# A minibinder against the bS18 alanine N-acetyltransferase

The target, [ribosomal protein bS18]-alanine N-acetyltransferase from Bacilli: MEIKSAECSKYSLTELSDLLFELLEATYVQSPWSEKYLMTDLEATTSHYLLAFERGRLIGMLAFSRLMDELEITNLAVHPEFQGQGIATKLLTELSAFPGQLFLEVRASNHAARHCYEKFGFKIYHTRKNYYDKPLEDALLMRKEQF

The starting design, a 94-residue minibinder: GLQGVLIMLRLFKEKYGEYYDLYYNQIAGISPEIAAAVEEMEKSEYEDALDYSFEEIEDLVAEDYSQLSQDERNLVNKILRAYQRQQEKDEENR

Structure prediction before any mutation:
Amino acid sequence: MEIKSAECSKYSLTELSDLLFELLEATYVQSPWSEKYLMTDLEATTSHYLLAFERGRLIGMLAFSRLMDELEITNLAVHPEFQGQGIATKLLTELSAFPGQLFLEVRASNHAARHCYEKFGFKIYHTRKNYYDKPLEDALLMRKEQF
Amino acid sequence: GLQGVLIMLRLFKEKYGEYYDLYYNQIAGISPEIAAAVEEMEKSEYEDALDYSFEEIEDLVAEDYSQLSQDERNLVNKILRAYQRQQEKDEENR
């Protein structure tokens, strides 16, 4: 398994968008991002992507937005066939050197993801009402300080 | 409409314009209509909200969530978090 930034990958933005959307569709019952949204995010100057490959296959991704000393994790996905192998943790660990605050949000009902983030050092600091739809659900906002 | 979302985005532009500019292409790419509406807002439409707490801004946006597409909701939530963070820094630096 190899982790690369999108900037170091051999793929064009269109190729990356196709691969990433395929991963999102395989990982989620309903992809949280449309192909259109994904392309706009790939083009955004604040957005960065870490890609996990296994034998040339894209099997995981970590999308994040960076603004000065702040980093927001916006999407973390591992292909179902490769879940339970510590890939999400390895992707998160790539952010351990970032000197600043890390942020994310998670469905209040998603106890597995909350446990994973808490083990990585994130703590809940805020609740945002009706953040998620289908179903309507509050988000728990989590942060980690890395100084 | 989306008046709460438009007010939030316009306040972000007014208070943190350099950060708003970083998101502008994404806003316009997702909804040219929202981007145009933010740019065309009259001062009288948002000036009373300039002194709102983040909780008040969050409540305005929350009222509009059911009207947003998935893409718009993803974008609005991304920006709302950036806004919260800049406002928290301003309050800490007093």

The site ran from a target helix carrying K36, Y37, T40 and D41, across strands bearing the acidic E70, E72 and E105, to R128 and the loop around Y131. The binder laid its helix 6 across this surface, with helix 2 against the target helix and helix 5 beside target R128. All structures and binding effects described here come from computation, not measurement.

## Along binder helix 6

The first trial combined Q to S at position 70 with L to R at position 80, and the binder was predicted to hold the target about as tightly as before. Binder Q70 had rested on target P32 and hydrogen-bonded to its backbone, whereas serine made no lasting contact. Binder L80 had leaned on target R128, where arginine now put like charges together. Both changes looked unfavorable, so the contacts did not explain the tolerance. The starting design remained the running best.

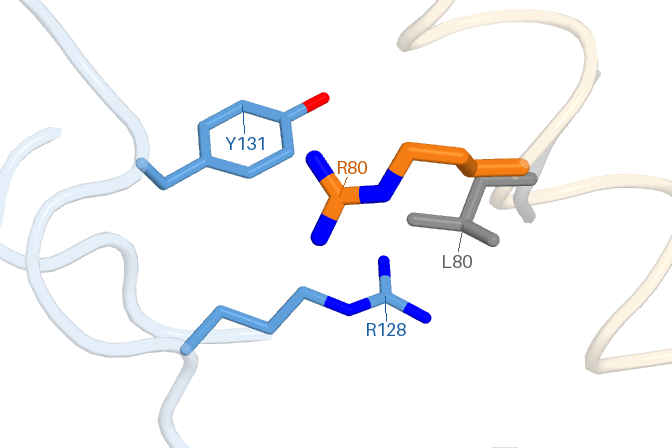
L to R at position 80, with the old side chain in gray, the new one in orange, and target R128 and Y131 in blue. Each close-up shows one of several predicted models, with close polar atoms joined by dashes; only those that persist from model to model count as bonds in the text.

With Q to I at position 70 in place, predicted binding stayed about level. Isoleucine kept the contact with target P32 but could not hydrogen-bond to its backbone, suggesting that this bond was worth little. The replacement was not kept.

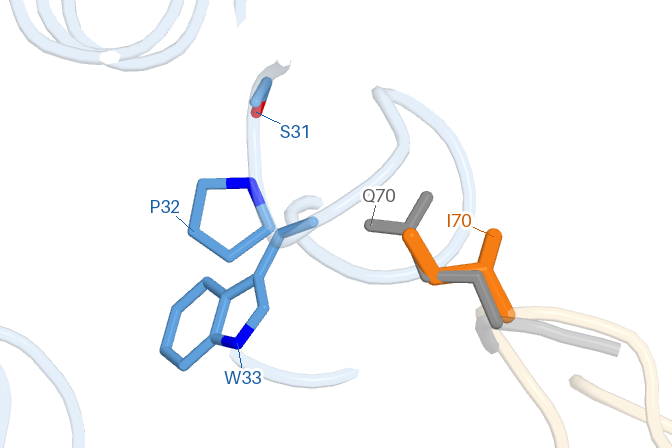
Q to I at position 70, beside target S31, P32 and W33.

In the variant with K to E at position 89, modelled recognition of the target was essentially intact. The lysine's salt bridges to target D69 and E70 gave way to a carboxylate close to D69. Solvent may have screened these charges so near the binder's C terminus. The running best kept its lysine.

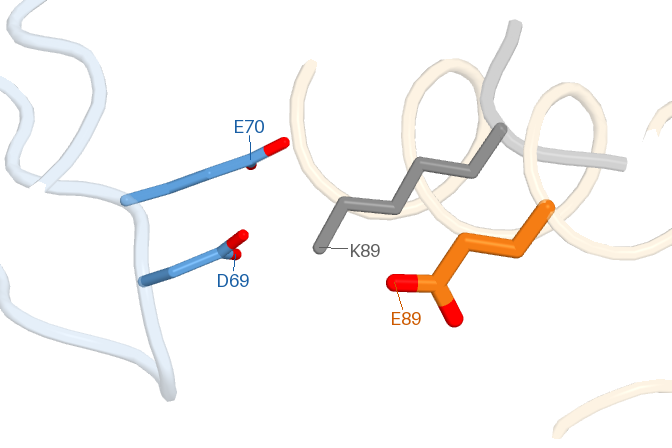
K to E at position 89, near target D69 and E70.

Pairing R to K at position 10 with K to R at position 78 seemed to help predicted binding. Position 10, on binder helix 1, had no persistent target contact with either residue. Binder R78 retained the lysine's salt bridge to target D41 and added a hydrogen bond to target S65, as suits a guanidinium group that can donate in several directions. That was a plausible source of the gain, though the trial did not separate the replacements. Both entered the running best.

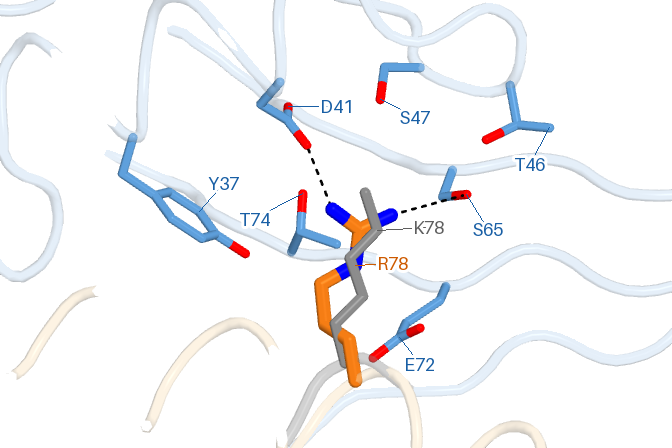
K to R at position 78, among target residues including Y37, D41, S65 and E72.

When N to M at position 77 was applied, computed binding stayed roughly flat. Methionine lay against target Y131 as asparagine had, and its longer, greasier side chain found no new partner. Binder R73 picked up a salt bridge to target D133, but the running best was unchanged.

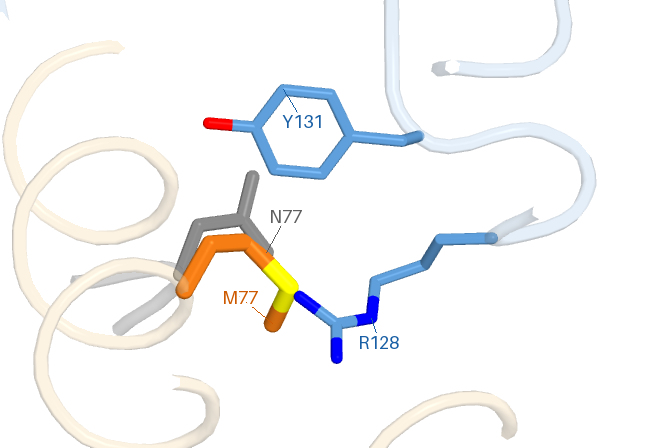
N to M at position 77, with target R128 and Y131.

According to the structural model, R to S at position 78 together with R to K at position 85 greatly decreased binding. Binder R78 had engaged target D41 and S65, while binder R85 had paired with target E70, lain against F103 and hydrogen-bonded to Q101. The variant could not be placed reliably on the target, so there were no new contacts to interpret. Both replacements were dropped.

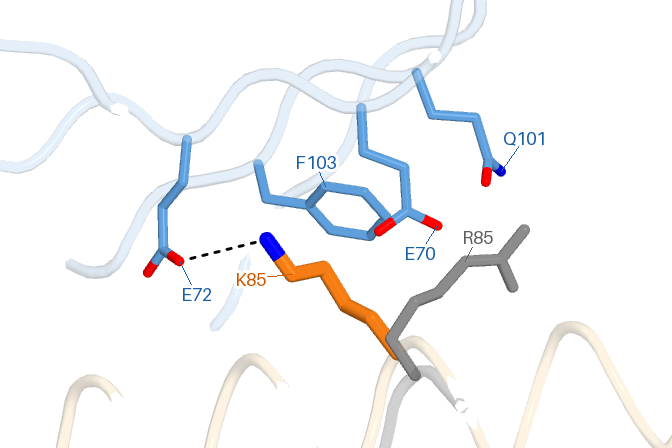
R to K at position 85, with target E70, E72, Q101 and F103.

With R to N at position 78 alone, the binder was predicted to bind less tightly. The short, neutral asparagine only grazed target Y37, giving up the salt bridge to D41 and the hydrogen bond to S65. This suggested that the position needed reach and positive charge, and the arginine stayed.

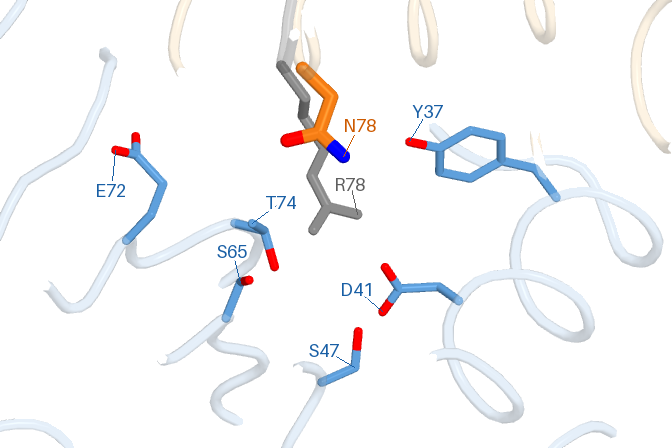
R to N at position 78, with target residues including Y37, D41 and S65.

## Around the target helix

With I to L at position 30 in place, predicted binding fell sharply. Both isomers, projecting from binder helix 2, sat against target K36, Y37 and T40, although elsewhere binder R73 lost its hydrogen bond to the backbone of target N130. The contacts hardly explained so large a drop; perhaps isoleucine's β-branched shape fitted better. Isoleucine was retained.

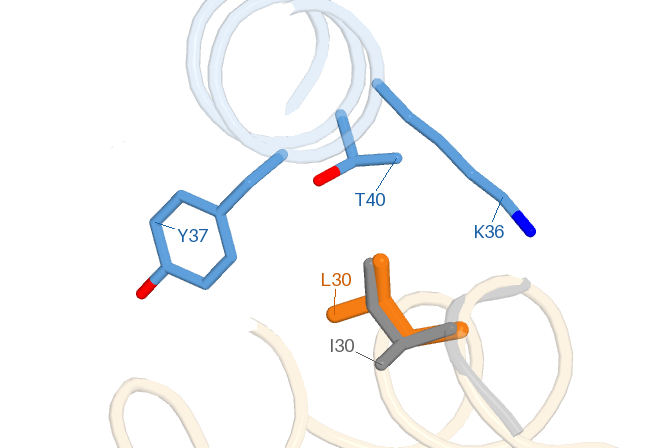
I to L at position 30, against target K36, Y37 and T40.

In the variant with R to E at position 78 and L to K at position 80, modelled recognition was far poorer. Binder E78 still hydrogen-bonded to target S65, but it brought negative charge up to target D41 and E72. Binder K80 exchanged leucine's packing for a positive charge beside target R128. Repulsion at 78 seemed the likelier cause, since a cation at 80 had been tolerated in the first trial, but neither replacement was tested alone. Neither was kept.

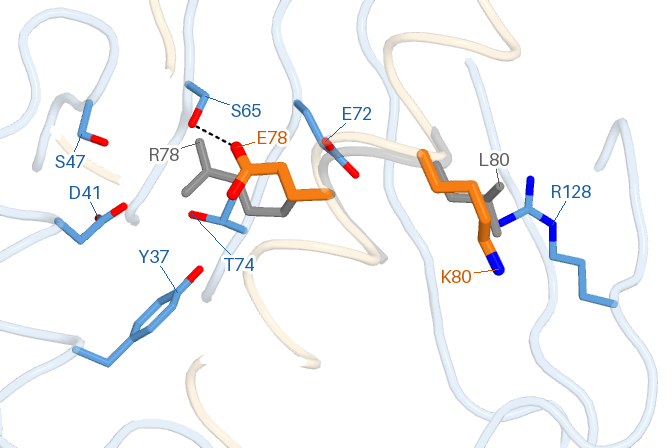
R to E at position 78 and L to K at position 80, with target residues including D41, S65, E72 and R128.

The change from Q to M at position 26 was predicted to help. In the running best, the glutamine had simply rested on target T40, having already lost its original hydrogen bonds. Methionine spread along target T40, D41 and A44, and a flexible nonpolar chain probably suited this helix face better than an unpaired amide. Binder E18 and Y19 also settled against target M68, and binder Y23 against target L67, although binder R78 let go of target S65. M26 was carried forward.

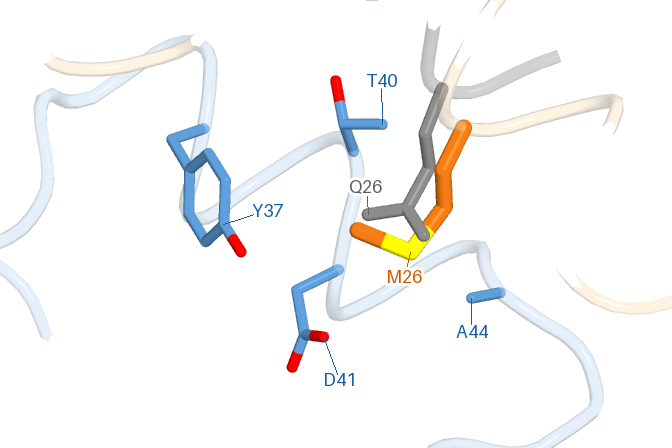
Q to M at position 26, along target Y37, T40, D41 and A44.

## Beside target E105 and Y131

When N to S at position 25 and N to S at position 77 were applied together, computed binding went up. Binder N25 had made no stable contact, and S25 merely brushed target T40 and A44. Binder S77 stayed against target Y131, as asparagine had, and added hydrogen bonds to target E105 and R128. A hydroxyl can both donate and accept, which suits a spot between an acid and a base, though a contribution from S25 could not be excluded. Both serines joined the running best.

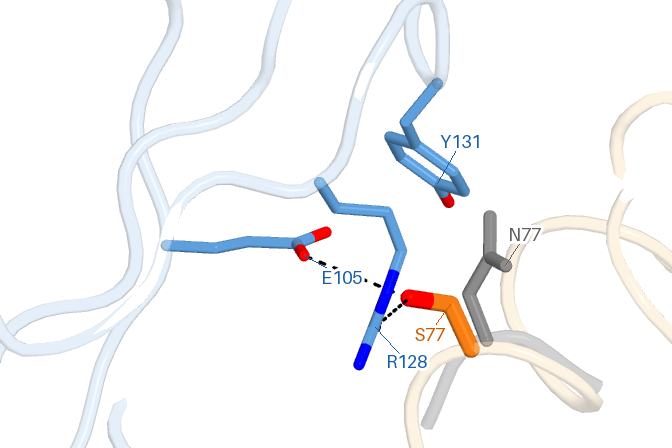
N to S at position 77, with target E105, R128 and Y131.

According to the structural model, N to F at position 74 increased binding. Asparagine had touched target Y37 and hydrogen-bonded to the backbone of P32. The phenyl ring nestled among target W33, Y37, T74 and E105, while its own backbone hydrogen-bonded to target Y131. Filling this partly aromatic hollow apparently outweighed the losses, which included the salt bridge from binder R81 to target E105. Binder Y23 also gained a hydrogen bond to target E72, and the variant became the running best.

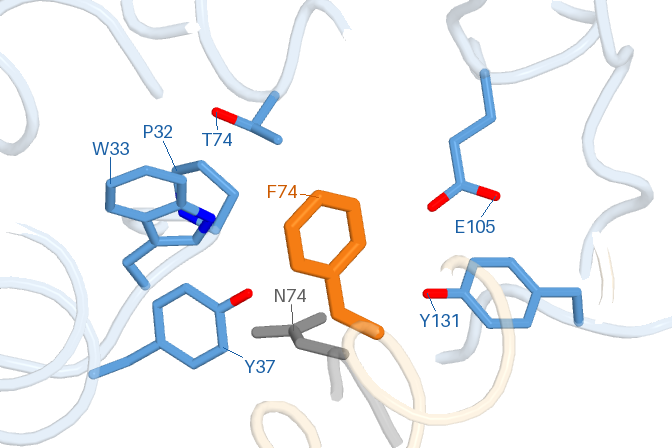
N to F at position 74, among target P32, W33, Y37, T74, E105 and Y131.

## The acidic strands and their flanks

With E to L at position 58 and R to K at position 78, the binder was predicted to bind much less tightly. Binder E58 had hydrogen-bonded to target H126 and formed a salt bridge with R128, but leucine held on to neither. Binder R78 had by now come to bridge target D41 and E72, hydrogen-bond to Y37 and lie against T74, whereas lysine managed only a hydrogen bond to target S65. Either set of losses could have mattered, and the pair was discarded.

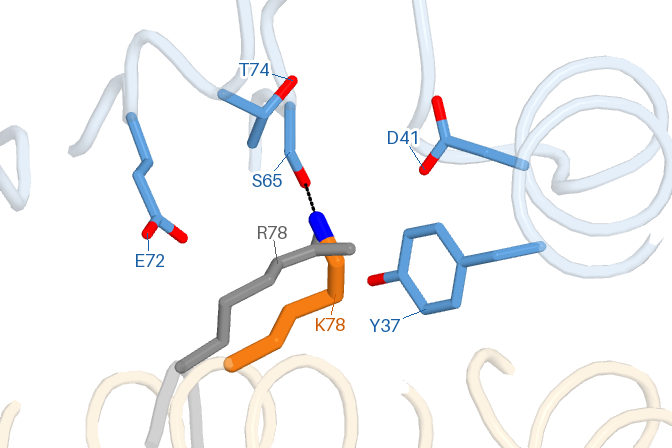
R to K at position 78, with target Y37, D41, S65, E72 and T74.

With I to S at position 30 and R to H at position 81 in place, predicted binding fell steeply. Serine scarcely reached target T40, where isoleucine had covered both Y37 and T40. Binder H81 kept the contact with target F103 and found a hydrogen bond to Y125 but, being shorter and mostly neutral, lacked the arginine's salt bridges to target E70 and E72. The costs of lost packing and lost charge could not be separated, and the running best stood.

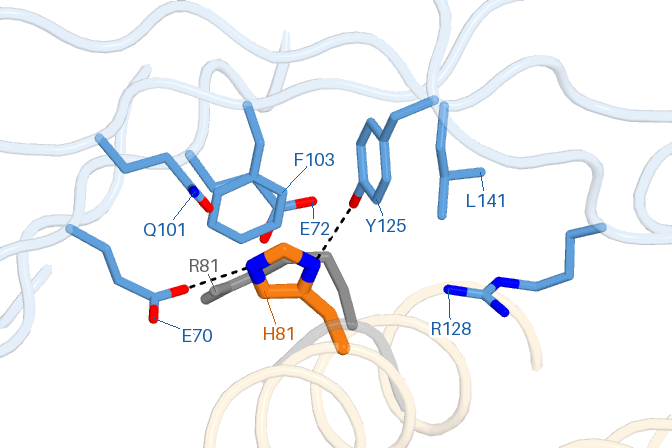
R to H at position 81, with target residues including E70, E72, F103 and Y125.

In the variant with Y to A at position 65 and R to G at position 78, modelled recognition was much poorer. The tyrosine had lain against target R128 and Y131, which alanine did not reach. Glycine left only a glancing contact with target E72 in place of the arginine's network, and may also have loosened binder helix 6. Neither truncation was kept.

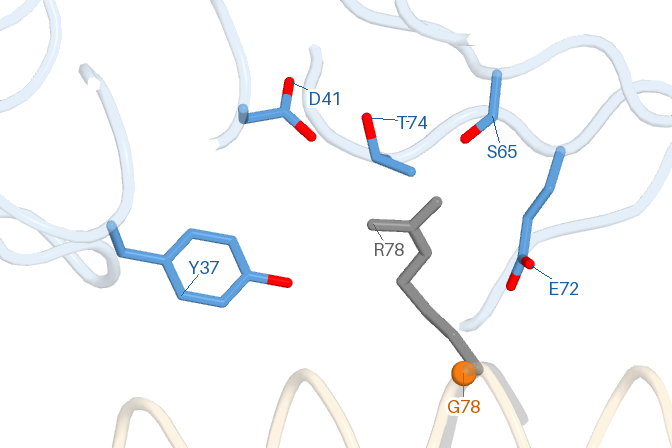
R to G at position 78, with target Y37, D41, S65, E72 and T74.

The change from I to L at position 30, repeated in this newer background, was predicted to hurt badly. Leucine still met target K36, Y37 and T40, but the backbone hydrogen bond from binder I30 to target K36 was gone. Binder L22 also lost touch with target M68, and binder Y23 with target L67 and E72, hinting that side-chain shape here affected how helix 2 was seated. Isoleucine stayed.

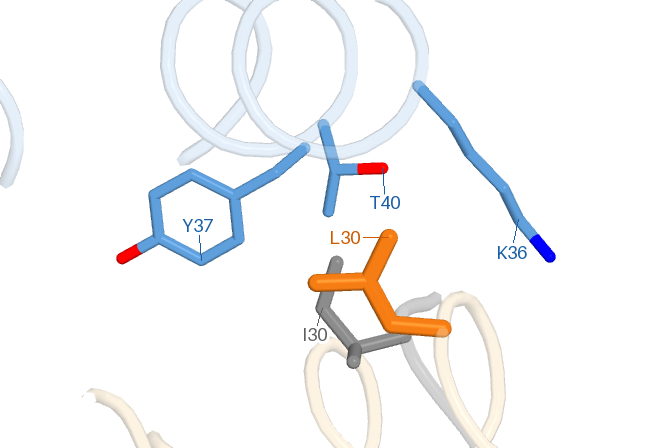
I to L at position 30, beside target K36, Y37 and T40.

When S to I at position 77 was applied, computed binding went far down. Isoleucine preserved the contact with target Y131 but lost the hydrogen bonds to target E105 and R128. Asparagine and methionine had also lacked those bonds, which supported a role for the small hydroxyl, and branched bulk may have added a penalty. The replacement was rejected.

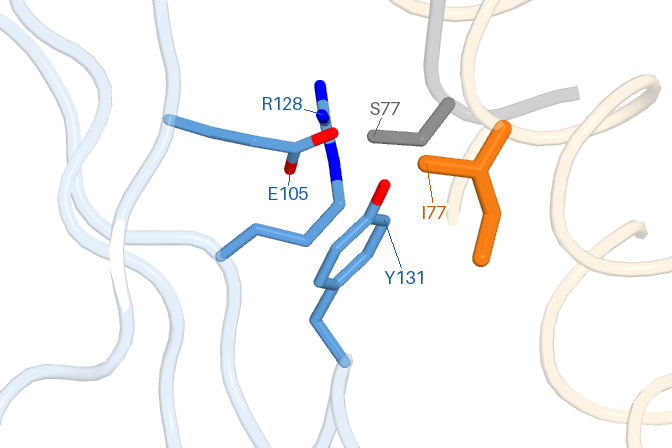
S to I at position 77, with target E105, R128 and Y131.

## The whole interface

The best design overall was the one produced by N to F at position 74, and it was predicted to bind far better than the start, with a confidently modelled interface. It differed from the start in carrying K10, S25, M26, F74, S77 and R78.

Its sequence: GLQGVLIMLKLFKEKYGEYYDLYYSMIAGISPEIAAAVEEMEKSEYEDALDYSFEEIEDLVAEDYSQLSQDERFLVSRILRAYQRQQEKDEENR

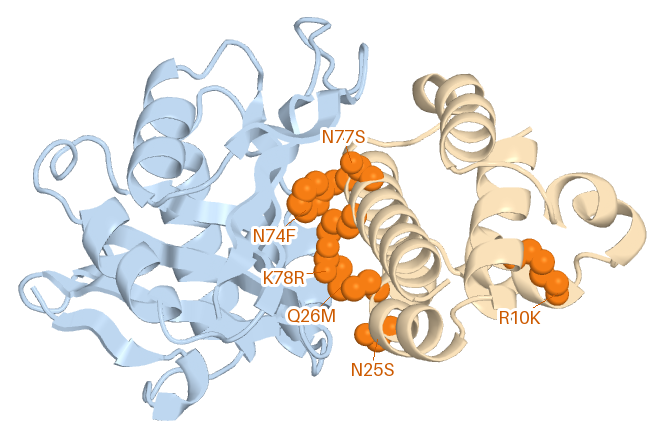
The final complex, with the target in pale blue, the binder in pale orange and the side chains that differ from the start as orange spheres.

The predictions favored an interface centered on the middle of binder helix 6: an aromatic ring at 74 against target W33 and Y37, a small hydroxyl at 77 between target E105 and R128, and an arginine at 78 reaching target D41 and E72. On binder helix 2, they favored methionine at 26 and specifically isoleucine at 30 against the target helix. Binder E58, Y65 and R81 also looked worth preserving, though each was replaced only alongside another residue.

Binder positions 70, 80 and 89 tolerated some variation, at least in the starting design. The predictions argued against a short or acidic side chain at 78, isoleucine in place of serine at 77, and even the seemingly conservative leucine at 30.